Researcher: The target is a type II toxin-antitoxin system RelE/ParE family toxin: MWDVRWSFEAESQYIDILSFWIEHNFSNTYSQKIMKAVEEAEETLSQNPYIAEEKEDCKNGIYFKYRKIVILRNFSLIYIVREAVEIVAFWDNRQDPQKLEI

The starting binder is a nanobody, numbered sequentially like the target: QVQLVESGGGLVQAGGSLRLSCAASGSISGIVFVGWYRQAPGKQRELVAAIIPGGSTIYADSVKGRFTISRDNAKNTVYLQMNSLKPGDTAVYYCNLLARYNGRLRFYWGQGTQVTVSS

The two are predicted to dock like this:
Amino acid sequence: MWDVRWSFEAESQYIDILSFWIEHNFSNTYSQKIMKAVEEAEETLSQNPYIAEEKEDCKNGIYFKYRKIVILRNFSLIYIVREAVEIVAFWDNRQDPQKLEI
Amino acid sequence: QVQLVESGGGLVQAGGSLRLSCAASGSISGIVFVGWYRQAPGKQRELVAAIIPGGSTIYADSVKGRFTISRDNAKNTVYLQMNSLKPGDTAVYYCNLLARYNGRLRFYWGQGTQVTVSS
């Protein structure tokens, strides 16, 4: 069973998304739904982090490899596998792509 | 483990004031944001005030200018000052925290405190 860890940047992105939907809806119901889906994804990754295909991208001339799970159709959970599963980004797919900041 | 205890509710006449408190106990590594929700009979629970990440406050339109949320991080306590109360503010008020516990974010709810505003 794998440890699942969040980078500071990924956790900040996650918190910002949860806060955005609470503020937008004046309710925490959708953010609770997001959190439940993320917890399920974390459990799945702890058991098998290779369920998603590895992808490669290039940002600012730097190549990197990553894996992606889609949460509730609208959010991307980006991770890499090292000694642990490291979640490196979390964002809403419908927002302006800021590119990954790994 | 983590317990939230609300206090300060009660019966008040319209135009009056109440101050709600929510004390958190247990091991919480960090409070990310705090909110006060209310639920009137037959209605869904709604957010009335929150302190969001970064420290900004938000309020439902129905309570702006009358309610003030604040917190004391040293005491792990959240407050809701409710002024100029109206009968429509009658509800059970719940505090809600999003906080880290053992490195994980979780929502925590209090048991609720009744606020009744008579005309």

Modeller: Every structure and binding outcome here is predicted, not measured.

Researcher: The first design is I58T/G103L. In CDR2, Ile58 rests on target Glu23, while Gly103 in CDR3 has no lasting contact. Is this an improvement or a regression over the start?

Modeller: Neither; predicted binding is on par, so the start remains the incumbent. Thr58 keeps the packing and adds a hydrogen bond to target Glu23, perhaps worth little in competition with water. Leu103 finds no partner.

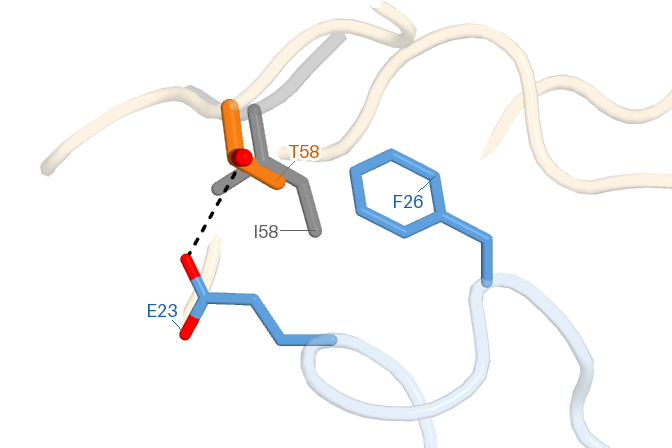
I58T beside target Glu23 and Phe26, with the old side chain gray, the new one orange and target residues blue. Dashes in these pictures mark polar contacts in a single prediction; only those that persist from model to model count as bonds in the text.

Researcher: Binder Pro53 lies against target Ile15 and Ser19, and Arg100 in CDR3 forms a salt bridge with target Glu11. What does P53L/R100N do to the strength of the complex?

Modeller: It is predicted to weaken it. No reliable pose emerges, so contacts cannot explain why. Losing proline's rigidity or arginine's charge could each contribute.

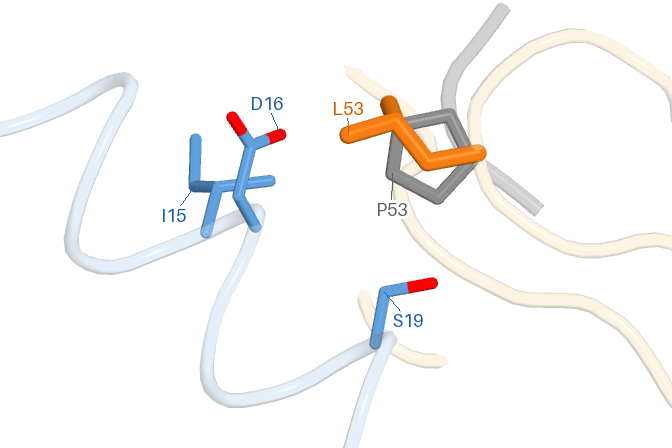
P53L with target Ile15, Asp16 and Ser19.

Researcher: Val32 in CDR1 touches target Ile15, and Ser56 in CDR2 has no regular partner. Following V32F/S56R, how does the binder compare with the incumbent?

Modeller: It is predicted to bind better and becomes the incumbent. Phe32 still meets target Ile15, though binder Pro53 no longer does, and Arg56 forms a salt bridge with target Glu23. The larger nonpolar surface, the charge pair or both may be responsible.

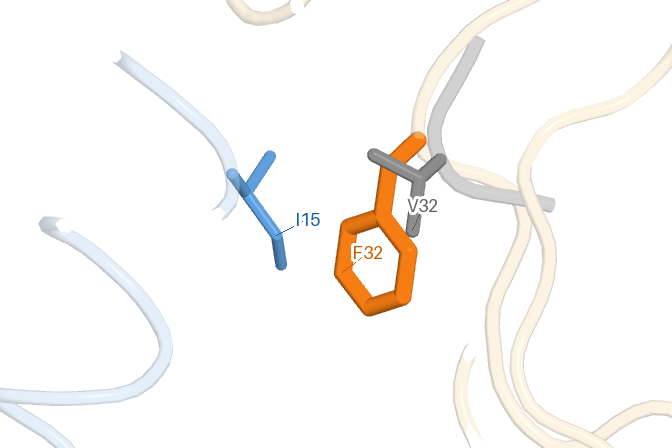
V32F next to target Ile15.

Researcher: Val34 in CDR1 makes no lasting contact, and Ile52 in CDR2 grazes target Glu23. How does V34M/I52L affect affinity?

Modeller: There is no discernible predicted effect, so the incumbent stays. Met34 remains unengaged and Leu52 settles against target Glu23. Binder Tyr37 gains a hydrogen bond to target Asn28, and binder Pro53 regains target Ile15, apparently with little net benefit.

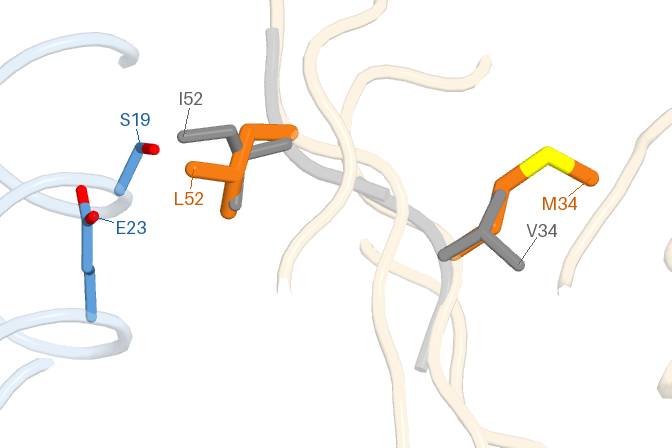
V34M/I52L with target Ser19 and Glu23.

Researcher: Gly54 in CDR2 has no stable contact, while Leu105 in CDR3 sits on target Tyr14 and Ile15. Does G54R/L105V bind less well than the incumbent?

Modeller: No, it is predicted to bind far better, and both edits carry forward. Arg54 pairs with target Asp16, and Val105 rests on target Glu11 and Ile15. Binder Arg104 gains a hydrogen bond to the backbone of target Val4, and binder Arg106 gains packing and a salt bridge with target Glu39. The smaller valine may let CDR3 seat more closely, but neither edit can take sole credit.

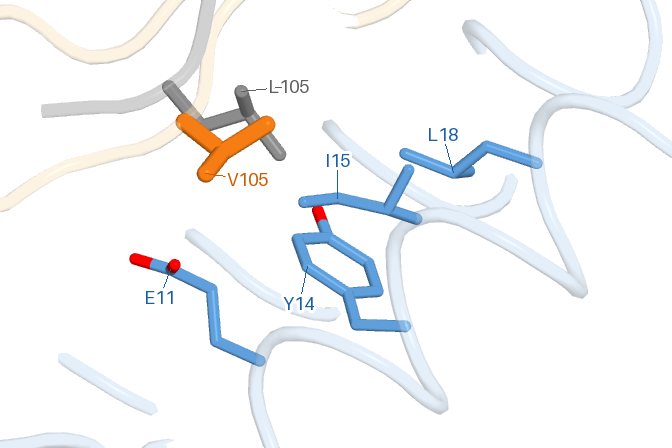
L105V among target Glu11, Tyr14, Ile15 and Leu18.

Researcher: Tyr59 in CDR2 only brushes target Phe26. Does the binder bind better with Y59F?

Modeller: No, predicted binding is about the same, and the edit is dropped. Phe59 makes the same marginal contact, suggesting the hydroxyl contributes little.

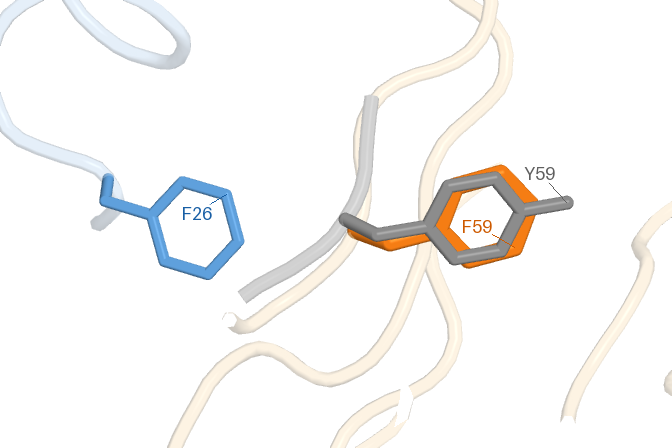
Y59F near target Phe26.

Researcher: Binder Val105 contacts target Glu11 and Ile15. Is V105I an improvement or a regression?

Modeller: A regression in predicted binding. Ile105 keeps both partners, but binder Arg104 loses its hydrogen bond to target Val4. Binder Arg106 and Ile58 also stop packing against target Glu39 and Phe26, respectively. Even one extra carbon seems to unsettle the fit, consistent with the earlier leucine also being too large.

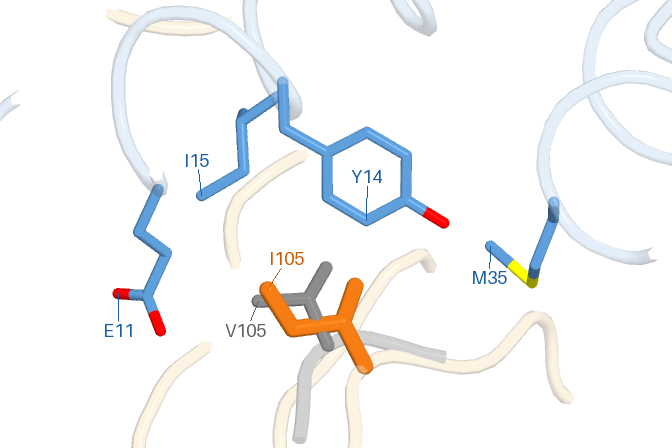
V105I among target Glu11, Tyr14, Ile15 and Met35.

Researcher: Phe107 in CDR3 nestles among target Ile22, Ser31, Gln32 and Met35. What does F107S do to the strength of the complex?

Modeller: It weakens it greatly in the prediction. Ser107 holds none of those contacts, and the pose moves. Binder Leu98 leaves target Leu18, binder Val105 trades target Glu11 for Met35, and the hydrogen bond to target Val4 disappears. A small polar side chain probably cannot fill the space the ring occupies.

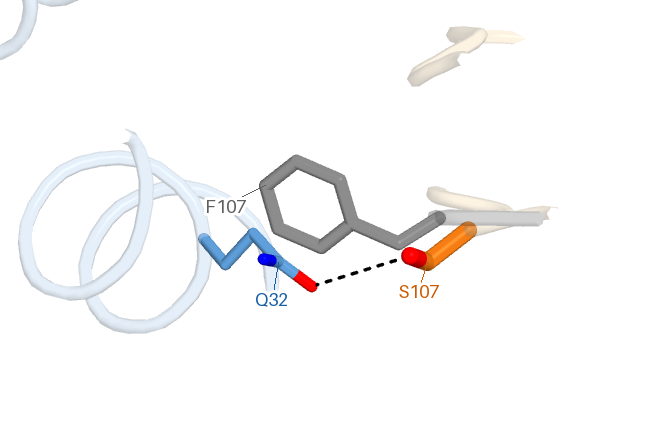
F107S near target Gln32, with the old binder overlaid on the new pose.

Researcher: Leu98 in CDR3 leans on target Leu18. Following L98A, how does the binder compare with the incumbent?

Modeller: It is predicted to bind far worse. Ala98 has no lasting contact, and binder Tyr37 stops packing against target Asn28. Again binder Val105 swaps target Glu11 for Met35, and the bond to target Val4 goes. Leucine's reach likely supplies a hydrophobic anchor that positions the loop.

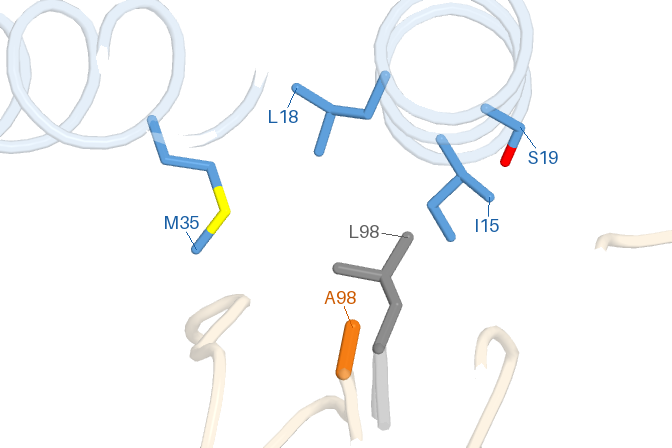
L98A with target Ile15, Leu18, Ser19 and Met35.

Researcher: Binder Arg54 forms a salt bridge with target Asp16, and binder Tyr59 skims target Phe26. What is the effect of R54K/Y59I on affinity?

Modeller: Computed affinity shows no discernible change, and the incumbent stands. Lys54 loses the bridge despite its positive charge, while Ile59 stays peripheral. This suggests that bridge is dispensable.

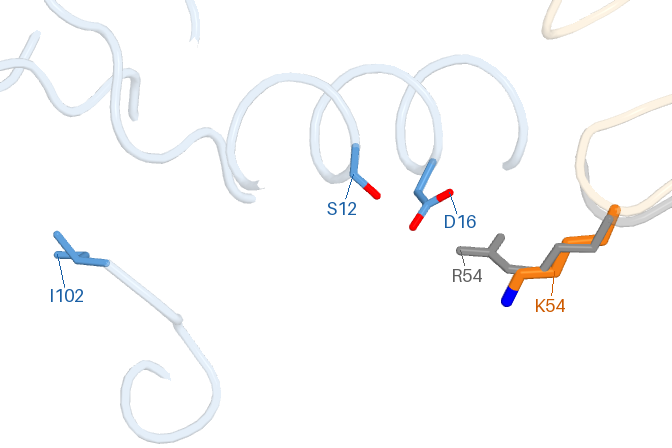
R54K near target Ser12 and Asp16.

Researcher: Phe33 in CDR1 touches target Ile22. Binder Arg106 lies along target Met35 and Glu39, with salt bridges to target Glu39 and Glu42. Does F33Y/R106W bind less well?

Modeller: No, about as well by prediction, and neither edit is kept. Tyr33 and Trp106 preserve the packing, but the salt bridges go, as does the bond to target Val4. Binder Tyr37 gains a hydrogen bond to the backbone of target Asn28. That bond or tryptophan's broad surface may offset the losses.

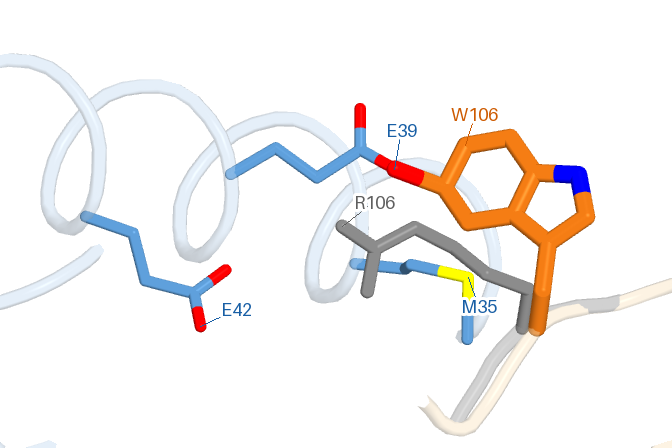
R106W with target Met35, Glu39 and Glu42.

Researcher: Binder Phe32 covers target Ile15, and binder Phe107 contacts target Ile22, Ser31, Gln32 and Met35. Is binding better with F32L/F107R?

Modeller: No, it is predicted to be far worse. The binder repositions, with Leu32 on target Met35 and Arg107 touching and hydrogen-bonding to target Gln32. New contacts form elsewhere, but binder Tyr37, Pro53 and Leu98 lose their packing against target Asn28, Ser19 and Leu18, respectively. A charge in the ring's largely nonpolar site is a plausible cause, though Leu32 may contribute.

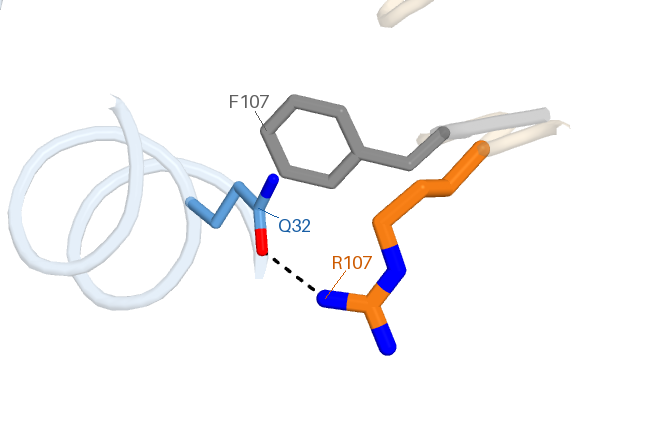
F107R near target Gln32, with the old binder superimposed on the new pose.

Researcher: Binder Arg54 pairs with target Asp16, and binder Leu98 meets target Leu18. Is R54S/L98R an improvement or a regression?

Modeller: A large predicted regression, with no trustworthy pose to inspect. Since the earlier designs suggest the bridge is expendable and the leucine important, I suspect the charge introduced at binder position 98, but this pair cannot establish that.

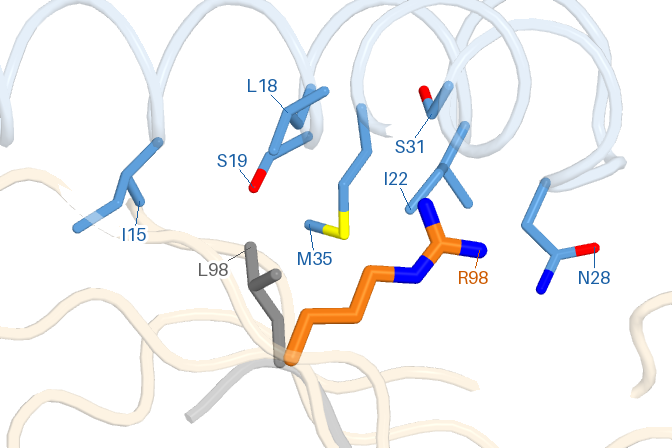
L98R overlaid on the earlier design's pose, with target residues including Leu18, Ile22 and Met35.

Researcher: Binder Pro53 now rests against target Ser19. What does P53F do to the strength of the complex?

Modeller: The modelled complex is weaker. Phe53 contacts target Ile15 and Asp16 instead. Proline's compact, rigid ring may suit this part of CDR2, which would also fit the earlier setback involving leucine.

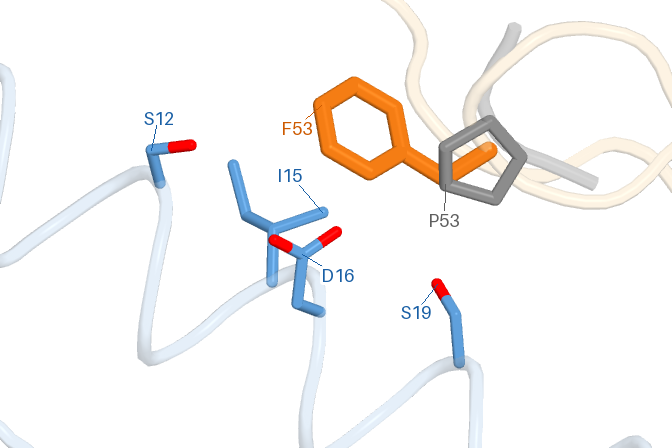
P53F with target Ser12, Ile15, Asp16 and Ser19.

Researcher: Binder Phe33 sits against target Ile22. Following F33L, how does the binder compare with the incumbent?

Modeller: It is expected to bind better and takes over as the incumbent. Leu33 keeps target Ile22 and adds target Ser19. A branched aliphatic side chain may fit this helical surface more closely than a flat ring.

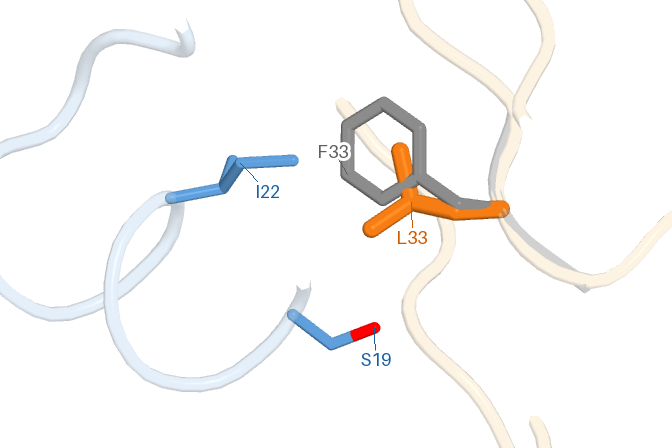
F33L beside target Ser19 and Ile22.

Researcher: Binder Ile52 makes only glancing contact with target Glu23. How does I52T affect affinity?

Modeller: Predicted affinity is essentially unchanged, so Ile52 stays. Thr52 lies against target Glu23, and binder Pro53 picks up target Ile15. As with leucine here, those additions seem to matter little.

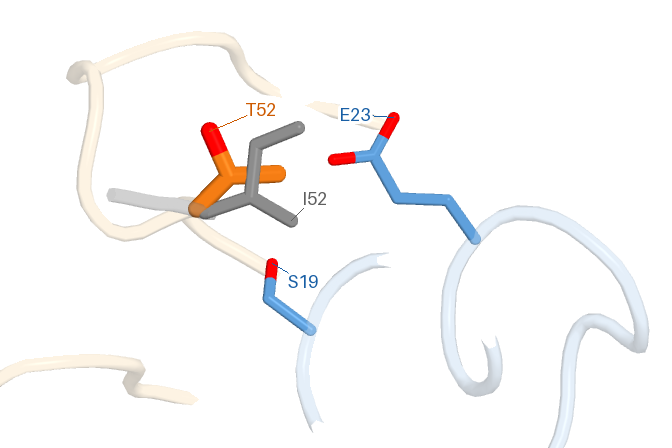
I52T near target Ser19 and Glu23.

Researcher: Binder Arg106 touches target Met35 and Glu39, forming a salt bridge with the latter. Binder Phe107 sits among target Ile22, Ser31, Gln32 and Met35. Does R106H/F107N bind less well?

Modeller: Yes, far less well in the prediction. His106 disengages, and Asn107 only grazes target Gln32 and Met35. Binder Tyr37 and Asn96 lose their hydrogen bonds to target Asn28, while binder Leu98 moves from target Leu18 to Met35. Losing the phenyl ring is again a likely factor, though the edits are not separated.

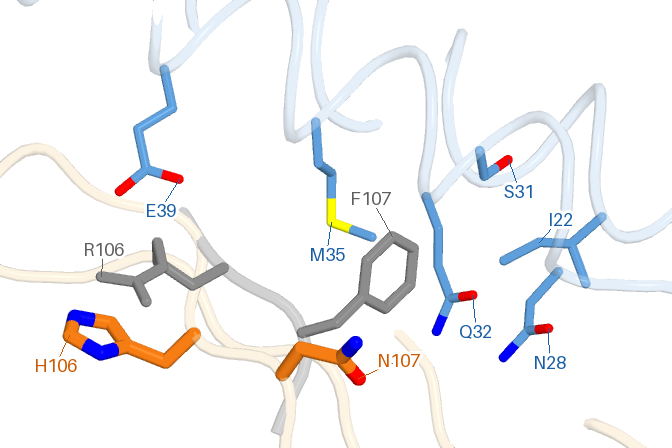
R106H/F107N with target Ile22, Asn28, Ser31, Gln32, Met35 and Glu39.

Researcher: Binder Ile58 contacts target Glu23 and Phe26, and binder Arg106 still holds target Met35 and Glu39. Does the binder bind better with I58V/R106P?

Modeller: No, predicted binding is far worse. Val58 keeps both partners, but Pro106 merely brushes target Met35. Binder Leu33 slips from target Ile22 to Ile15, and binder Tyr37 and Arg104 lose hydrogen bonds to target Asn28 and Val4, respectively. Since tryptophan appears tolerated at binder position 106, proline's short reach or backbone constraint may matter more than the missing charge.

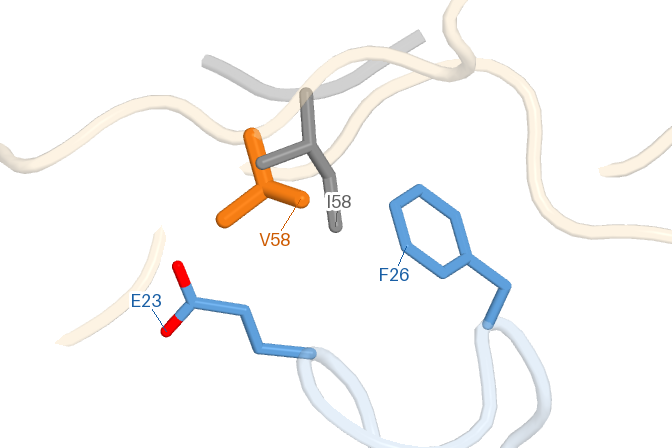
I58V beside target Glu23 and Phe26.

Researcher: Which design is best overall?

Modeller: V32F/F33L/G54R/S56R/L105V, which has a confidently modelled interface and is predicted to bind far better than the start: QVQLVESGGGLVQAGGSLRLSCAASGSISGIFLVGWYRQAPGKQRELVAAIIPRGRTIYADSVKGRFTISRDNAKNTVYLQMNSLKPGDTAVYYCNLLARYNGRVRFYWGQGTQVTVSS

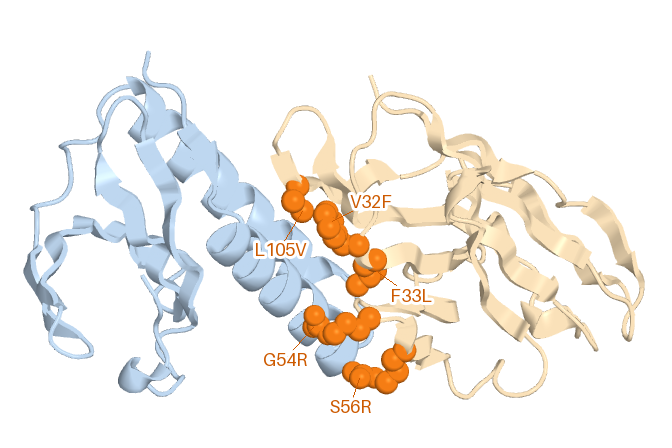
The final complex, with the target pale blue, the binder pale orange and side chains that differ from the start as orange spheres.

Researcher: What does this target want from a binder?

Modeller: The predictions favor a hydrophobic center against the target's helices. Binder Phe107 supplies a ring among target Ile22, Ser31, Gln32 and Met35, and binder Leu98 reaches target Leu18. Nearby, fit counts for more than bulk: the binder does best with valine at 105, leucine at 33 and proline at 53. Binder Tyr37 and Asn96 hydrogen-bond to target Asn28, though no edit tests them.

Around that center, binder arginines at 54, 56, 100, 104 and 106 meet the target's acidic side chains, but not every salt bridge seems necessary. Arg56 is favored together with Phe32, so their separate worth is unknown, and binder position 106 appears to need a long or broad side chain that reaches target Met35 and Glu39.

The predictions argue against small or polar replacements at binder positions 98 and 107, extra bulk at 53 or 105, and probably proline at 106. The edits tried at binder positions 34, 52, 59 and 103 offer no evident gain.